Interviewer: An arginine on one of the target's loops lies among several acidic side chains of the starting binder. The target is a phage protein from Veillonella, possibly one domain of it, and the minibinder has 93 residues.

Target: MKKIKCDWFGEGEELYFNIMRLAEFEKAIGRPIQRLFIEGFFLDDLFIAYEIGLRHEGRRKPQFYINKIQELMDSKDLSIGELIAPVQKALIASGVAGKQAYYGMFPEELTDDEKDELEAEESAKN

Starting binder: NPDLDELVRAFREGFEAAADNGEDFEEELTLNGKTVDFDAFDLGDEIRFVITFEEDSDDEDEELIEEAAKQALGIAELDDSSGRRTTIRLRLQ

The two are predicted to dock like this:
Amino acid sequence: MKKIKCDWFGEGEELYFNIMRLAEFEKAIGRPIQRLFIEGFFLDDLFIAYEIGLRHEGRRKPQFYINKIQELMDSKDLSIGELIAPVQKALIASGVAGKQAYYGMFPEELTDDEKDELEAEESAKN
Amino acid sequence: NPDLDELVRAFREGFEAAADNGEDFEEELTLNGKTVDFDAFDLGDEIRFVITFEEDSDDEDEELIEEAAKQALGIAELDDSSGRRTTIRLRLQ
């Protein structure tokens, strides 16, 4: 549900992943998103993630994202970490990594009651 | 105008897919002799319509899109009415 601001490919654009986009992404990268979180991102994973996650901003060929990233790297305005961070945040925002990861990334969305409930759930696992 | 009729149909079908079924809608159309991709996206809190041109749109294209959106959905104006964009977007919340 939560959209993540990402200006790299157009001012004011937002990344978004729902269940259908997550399934498409896993198929395209050839592995589950859980493995991606453990192993890290190949550059090709990021190209795919941006095409899928920004599709609602305009249908663009994969070469658009590759060319734009090349431009930014040539000007030294973009690091790999800066490229990964919005995608990682958007994937967590989708809920695919679970409630604890979601509210760890977006703690401002908790009420006091929800925070206490989450802490109780964490204690019960122990 | 058959381009208008097709675009009105696409808006109506795209809205039904996104609003009623929670599904994205995708179709290739012809608009004033140009091939475009028509998309409707369910984004949870909004439905977004995106029309993507191979080359820049012009004022005639924007007028046709506005008319179709008005007939199909009651949307009077584009979000991005610059007239020289490859992507035209409309939002319905």

What surrounds that arginine?

Designer: It is target R59, salt-bridged to binder E26, D37 and D39. Nearby, binder F41 rests against the target's helical R55 and H56, while binder R48 and R89 pair with target E57. All structures and changes in binding here are computed, not measured. Each candidate carries substitutions in the binder and is compared with the reference, the best design so far.

Interviewer: What comes of E26R on strand 1 with F41Y on strand 2?

Designer: The calculation favors the pair, which becomes the reference. R26 gives up the salt bridge to target R59 but hydrogen-bonds to the backbone of target R55, despite the neighboring positive charges. Y41 keeps the ring against target R55 and H56. Neither substitution can be credited alone.

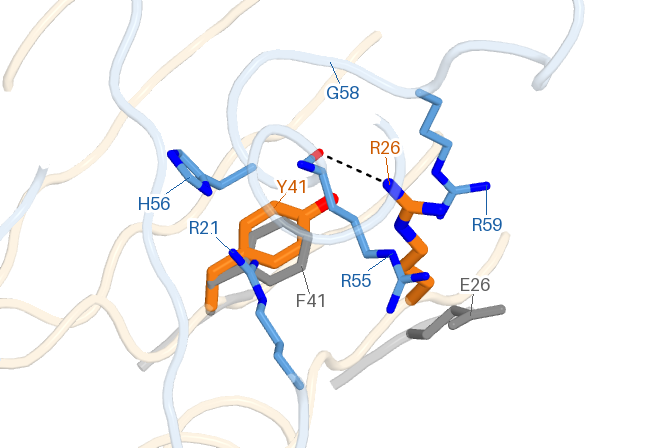
F41Y and E26R near target R55, H56 and R59, with old side chains gray, new ones orange and target residues blue. In every panel, a dashed line is a polar contact in that particular model; the discussion ignores those that don't recur across predictions.

Interviewer: And the loop substitutions L43W and R85Q?

Designer: The predicted effect is strongly negative. Tryptophan extends leucine's contacts with target Y16 and H56 to K3 and E14, yet binder E46 loses its salt bridge to target K3. Q85 drops only a marginal contact. The larger ring may disturb its loop, though the contacts don't explain so large a decline.

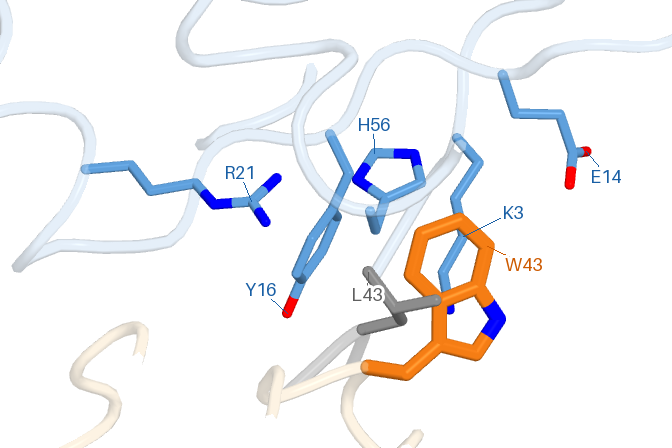
L43W beside target K3, E14, Y16 and H56.

Interviewer: What about E23M, in a loop, with Y41R?

Designer: This is a far poorer predicted binder, and the model cannot place it reliably. E23 only grazes target M20, whereas Y41 lies against target R55 and H56. Replacing that ring with a positive charge beside an arginine is the likelier cause, by inference.

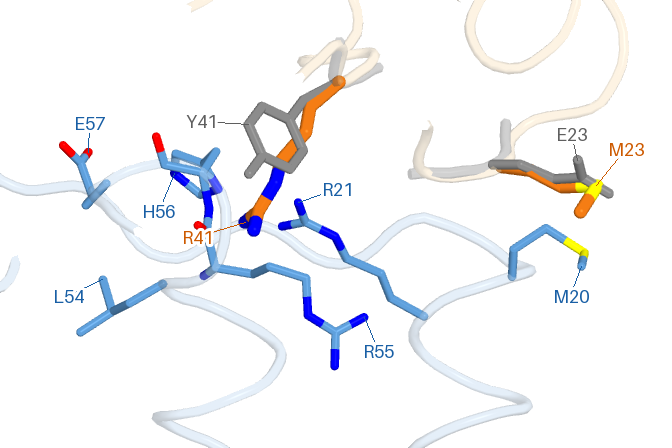
Y41R and E23M near target M20, R55 and H56, with the variant laid onto the earlier pose.

Interviewer: How do D24G and E46Q, in loops, fare with R48Q on strand 3?

Designer: They are heavily disfavored by the calculation, and the pose shifts. Glycine removes D24's salt bridges to target R21 and R55. Q46 merely touches target K3, and Q48 trades the bridge to target E57 for a hydrogen bond to the target's H56 backbone. Losing so much charge pairing probably matters.

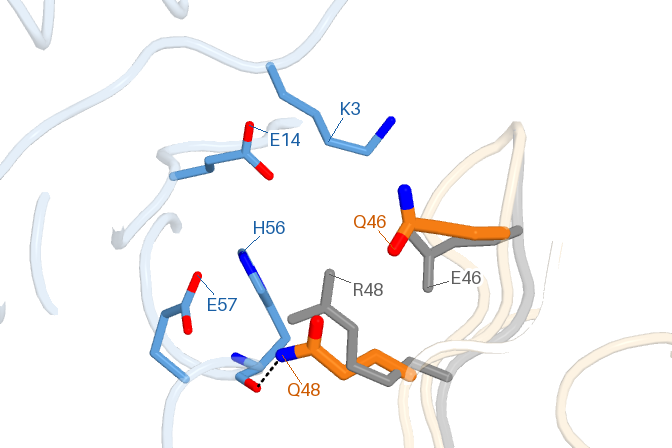
R48Q and E46Q near target K3, H56 and E57.

Interviewer: Suppose the candidate has Y41L and R48E.

Designer: It is much less likely to bind, by the model. Leucine still reaches target R55 and H56, though without a flat aromatic face. E48 replaces a partner for target E57 with a charge that should repel it, and the salt bridge disappears. Either could be responsible.

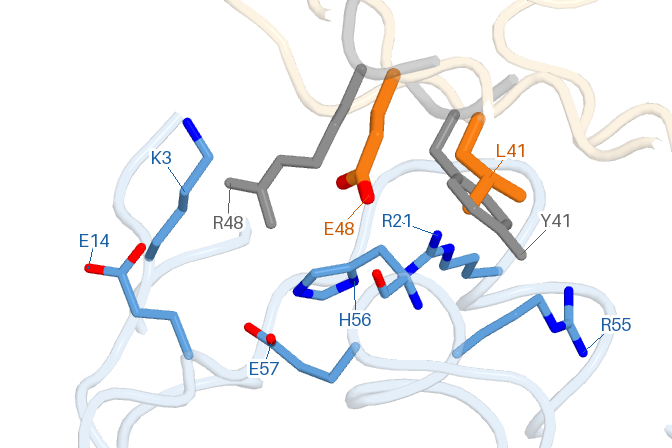
Y41L and R48E near target R55, H56 and E57.

Interviewer: Take D37E on strand 2 and L92R on strand 4.

Designer: The predicted effect is positive, and both enter the reference. E37 keeps the salt bridge to target R59, while position 92 has no lasting contact before or after. Binder R89 regains a bridge to target E57. Glutamate's extra reach may help, but it is not isolated.

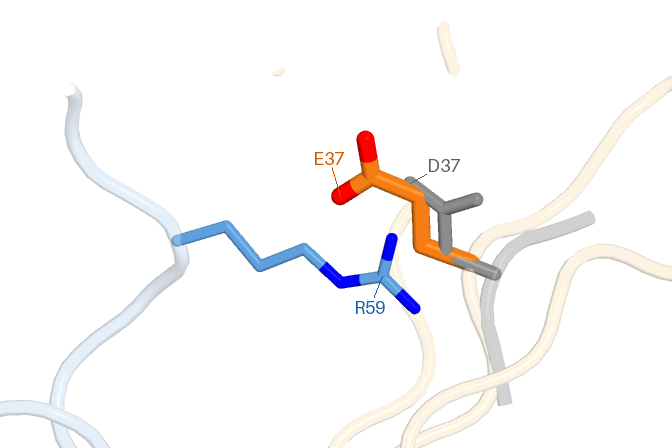
D37E beside target R59.

Interviewer: What follows from G44T, in a loop, and R91E on strand 4?

Designer: A poorer predicted binder. G44 hydrogen-bonds to target Y16 through its backbone, and threonine also bonds to that residue. But E91 loses arginine's hydrogen bond to the backbone of target E57, which a carboxylate cannot donate. Binder D42 also lets go of target N18, perhaps because threonine restricts the loop.

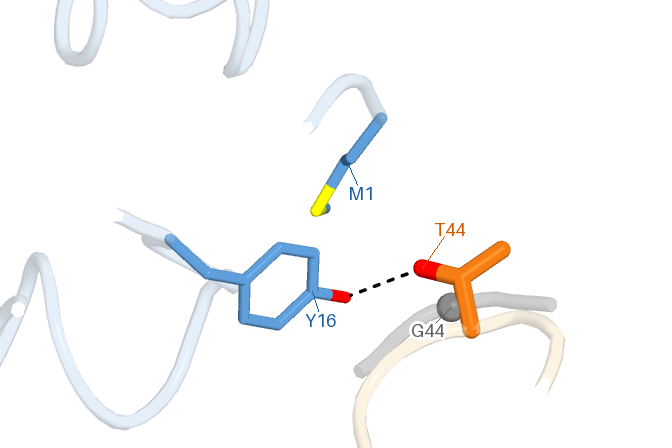
G44T near target M1 and Y16.

Interviewer: And R26E, F38S on strand 2, and E46K together?

Designer: This candidate is more likely to bind, by the model, and becomes the reference. The restored E26 lies against target R55 and R59, losing the backbone hydrogen bond but removing a likely repulsion. S38 gives up a faint touch on target R59, and K46 abandons the bridge to target K3, so that bridge appears dispensable.

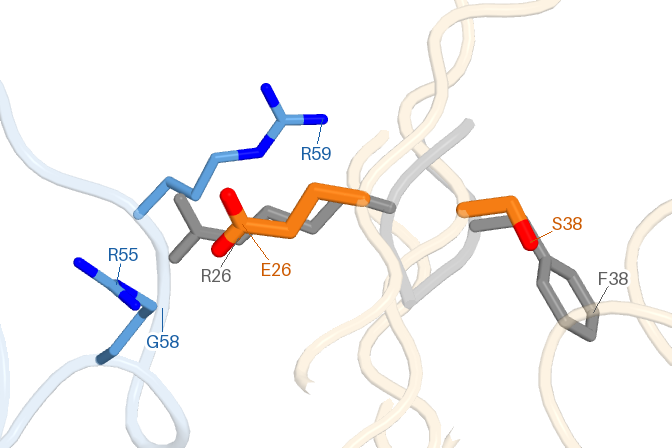
R26E and F38S near target R55, G58 and R59.

Interviewer: Where does E23R lead, with Q93R at the end of strand 4?

Designer: The calculation disfavors it. R23 rests on target M20 as glutamate does, and R93 loses a slight contact with target R59. The contacts explain little, although added positive charge may suit this arginine-rich surface poorly.

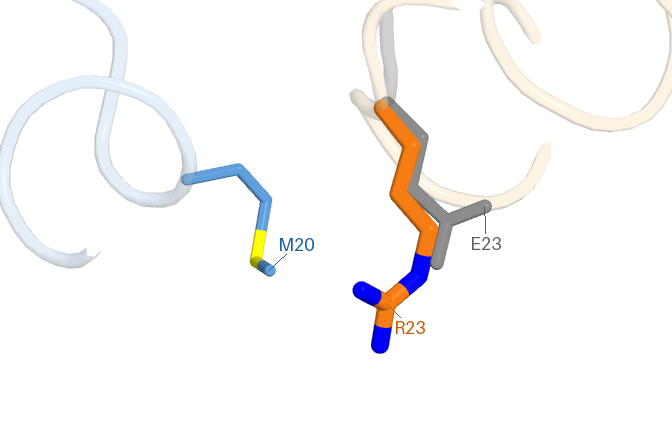
E23R beside target M20.

Interviewer: What do E37Q and R48K do?

Designer: Their predicted effect is negative. Q37 still touches target R59 but has no charge for a salt bridge. K48 preserves the bonds to target H56 and E57, with less packing against the histidine, and binder R89 loses its hold on target E57. Even conservative substitutions seem to loosen this network.

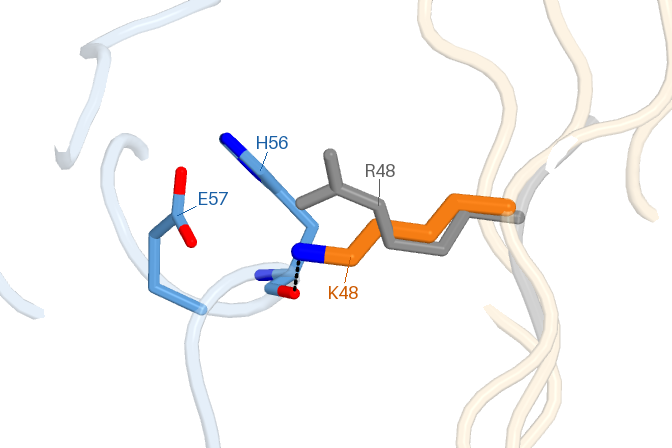
R48K beside target H56 and E57.

Interviewer: How about D24E with D39N on strand 2?

Designer: Together they give a much poorer predicted binder. The longer glutamate at 24 loses the bridges to target R21 and R55 and only brushes target N18. Neutral N39 scarcely reaches target R59. This suggests that length matters at 24, charge at 39, or both.

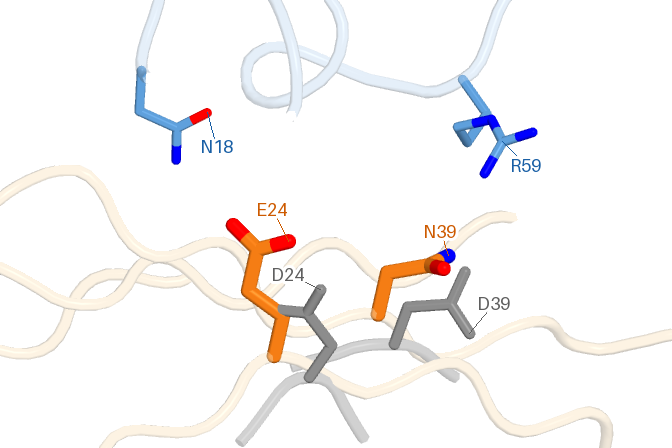
D24E and D39N near target N18 and R59, with the old binder laid onto the new pose.

Interviewer: Consider E37R, L43Y and, on strand 4, R89Y.

Designer: The calculation strongly disfavors them. R37 faces target R59 with the same charge, and Y89 forfeits the bonds to target E57. Y43 adds packing against target K3 and Y16 and a hydrogen bond to target E14, which apparently cannot compensate.

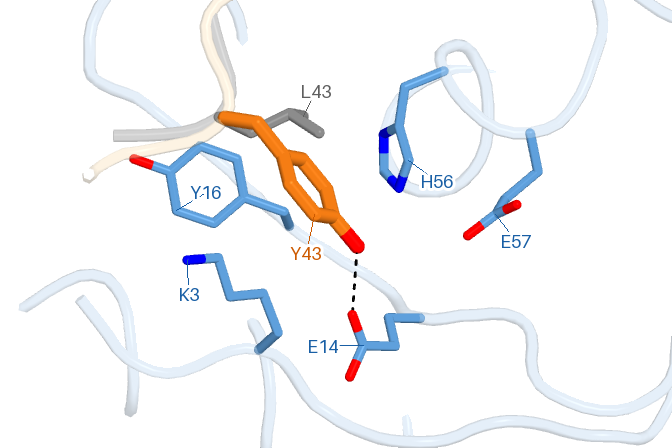
L43Y among target K3, E14, Y16 and H56.

Interviewer: What if E26R and E37Q accompany the loop substitution D45Y?

Designer: Binding becomes far less likely, by the model. R26 brings positive charge beside target R55 and R59, now without its backbone hydrogen bond, and Q37 drops the bridge to target R59. Y45 exchanges a bridge to target K3 for packing there and a hydrogen bond to target E14. Arginine at 26 appears in an earlier favored candidate, so its effect may depend on its neighbors.

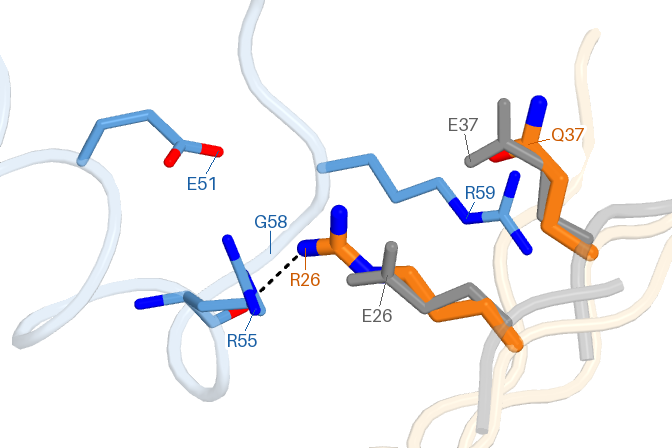
E26R and E37Q near target R55 and R59.

Interviewer: And N21I in the helix, with E23D and R91Q?

Designer: The predicted effect is negative. Position 21 skims target M20 either way, and the shorter D23 draws back from it. Q91 loses arginine's contact with target G58 and its hydrogen bond to the target's R59 backbone, while binder R89 releases target E57. Arginine's reach may help secure strand 4.

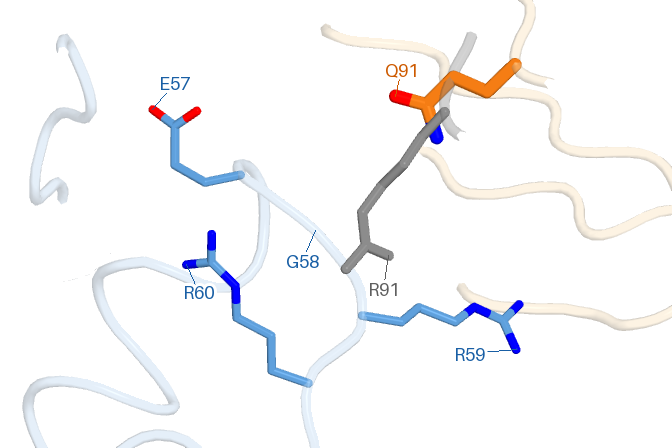
R91Q near target E57, G58, R59 and R60.

Interviewer: What happens when R91Q is paired with Y41E?

Designer: The candidate is sharply disfavored by the calculation, with no dependable placement. Glutamate removes the ring that lies against target R55 and H56, and the tyrosine's hydrogen bond to that arginine's backbone. R91Q may contribute, but every nonaromatic replacement at 41 so far accompanies a large predicted loss.

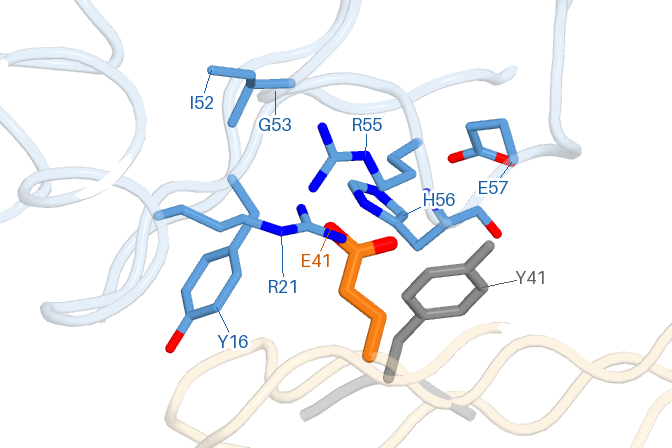
Y41E near target R55 and H56, with the variant laid onto the earlier pose.

Interviewer: What about E27W on strand 1 and D42E on strand 2?

Designer: They make a far poorer predicted binder. E27's backbone hydrogen bond to target R59 vanishes with tryptophan, perhaps because the bulky ring displaces the strand. E42 keeps the bond to target N18 and adds one to target Y16, but binder D24 and E26 lose some packing against target arginines.

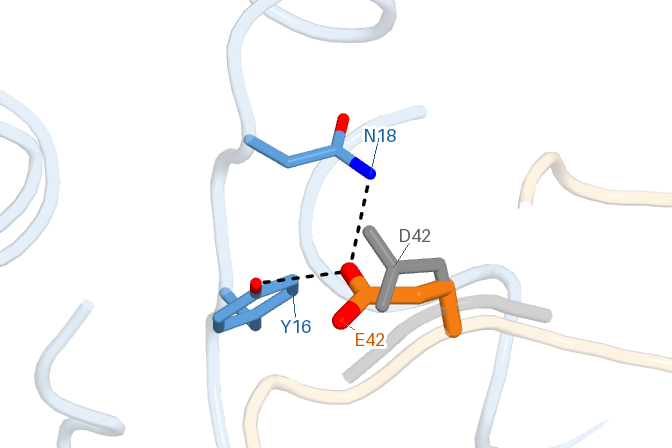
D42E beside target Y16 and N18.

Interviewer: Which design is best overall?

Designer: The reference carrying D37E, F38S, F41Y, E46K and L92R, with E26 restored. It is a far better predicted binder than the start, and its modelled interface is confident.

Final binder: NPDLDELVRAFREGFEAAADNGEDFEEELTLNGKTVESDAYDLGDKIRFVITFEEDSDDEDEELIEEAAKQALGIAELDDSSGRRTTIRLRRQ

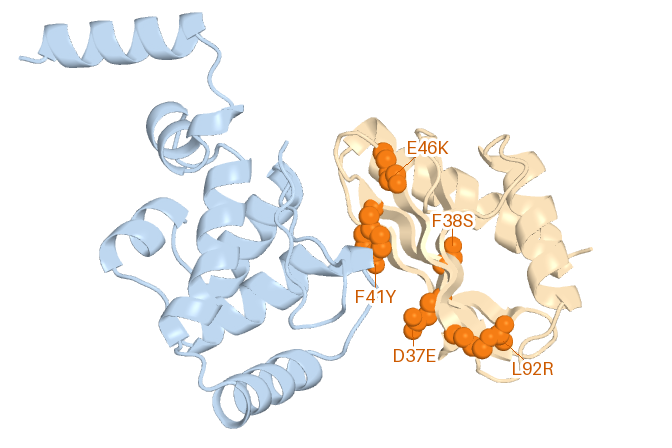
The final complex, with the target pale blue, the binder pale orange and side chains that differ from the start as orange spheres.

Interviewer: What does this target want from a binder?

Designer: The predictions favor acids facing its basic residues: binder E37 and D39 at target R59, the short D24 at target R21 and R55, and D45 at target K3. They favor an aromatic ring at binder 41 against target R55 and H56, and arginines at binder 48, 89 and 91 along target H56 through R59. Binder E27's backbone bond to target R59 and binder D42's bond to target N18 also belong to the favored pose.

The predictions argue against neutralizing or reversing those charges, removing the ring at 41, or adding bulky aromatics at 27 or 43 just to gain contact. Since the substitutions come in groups, each preference for a single position remains an inference.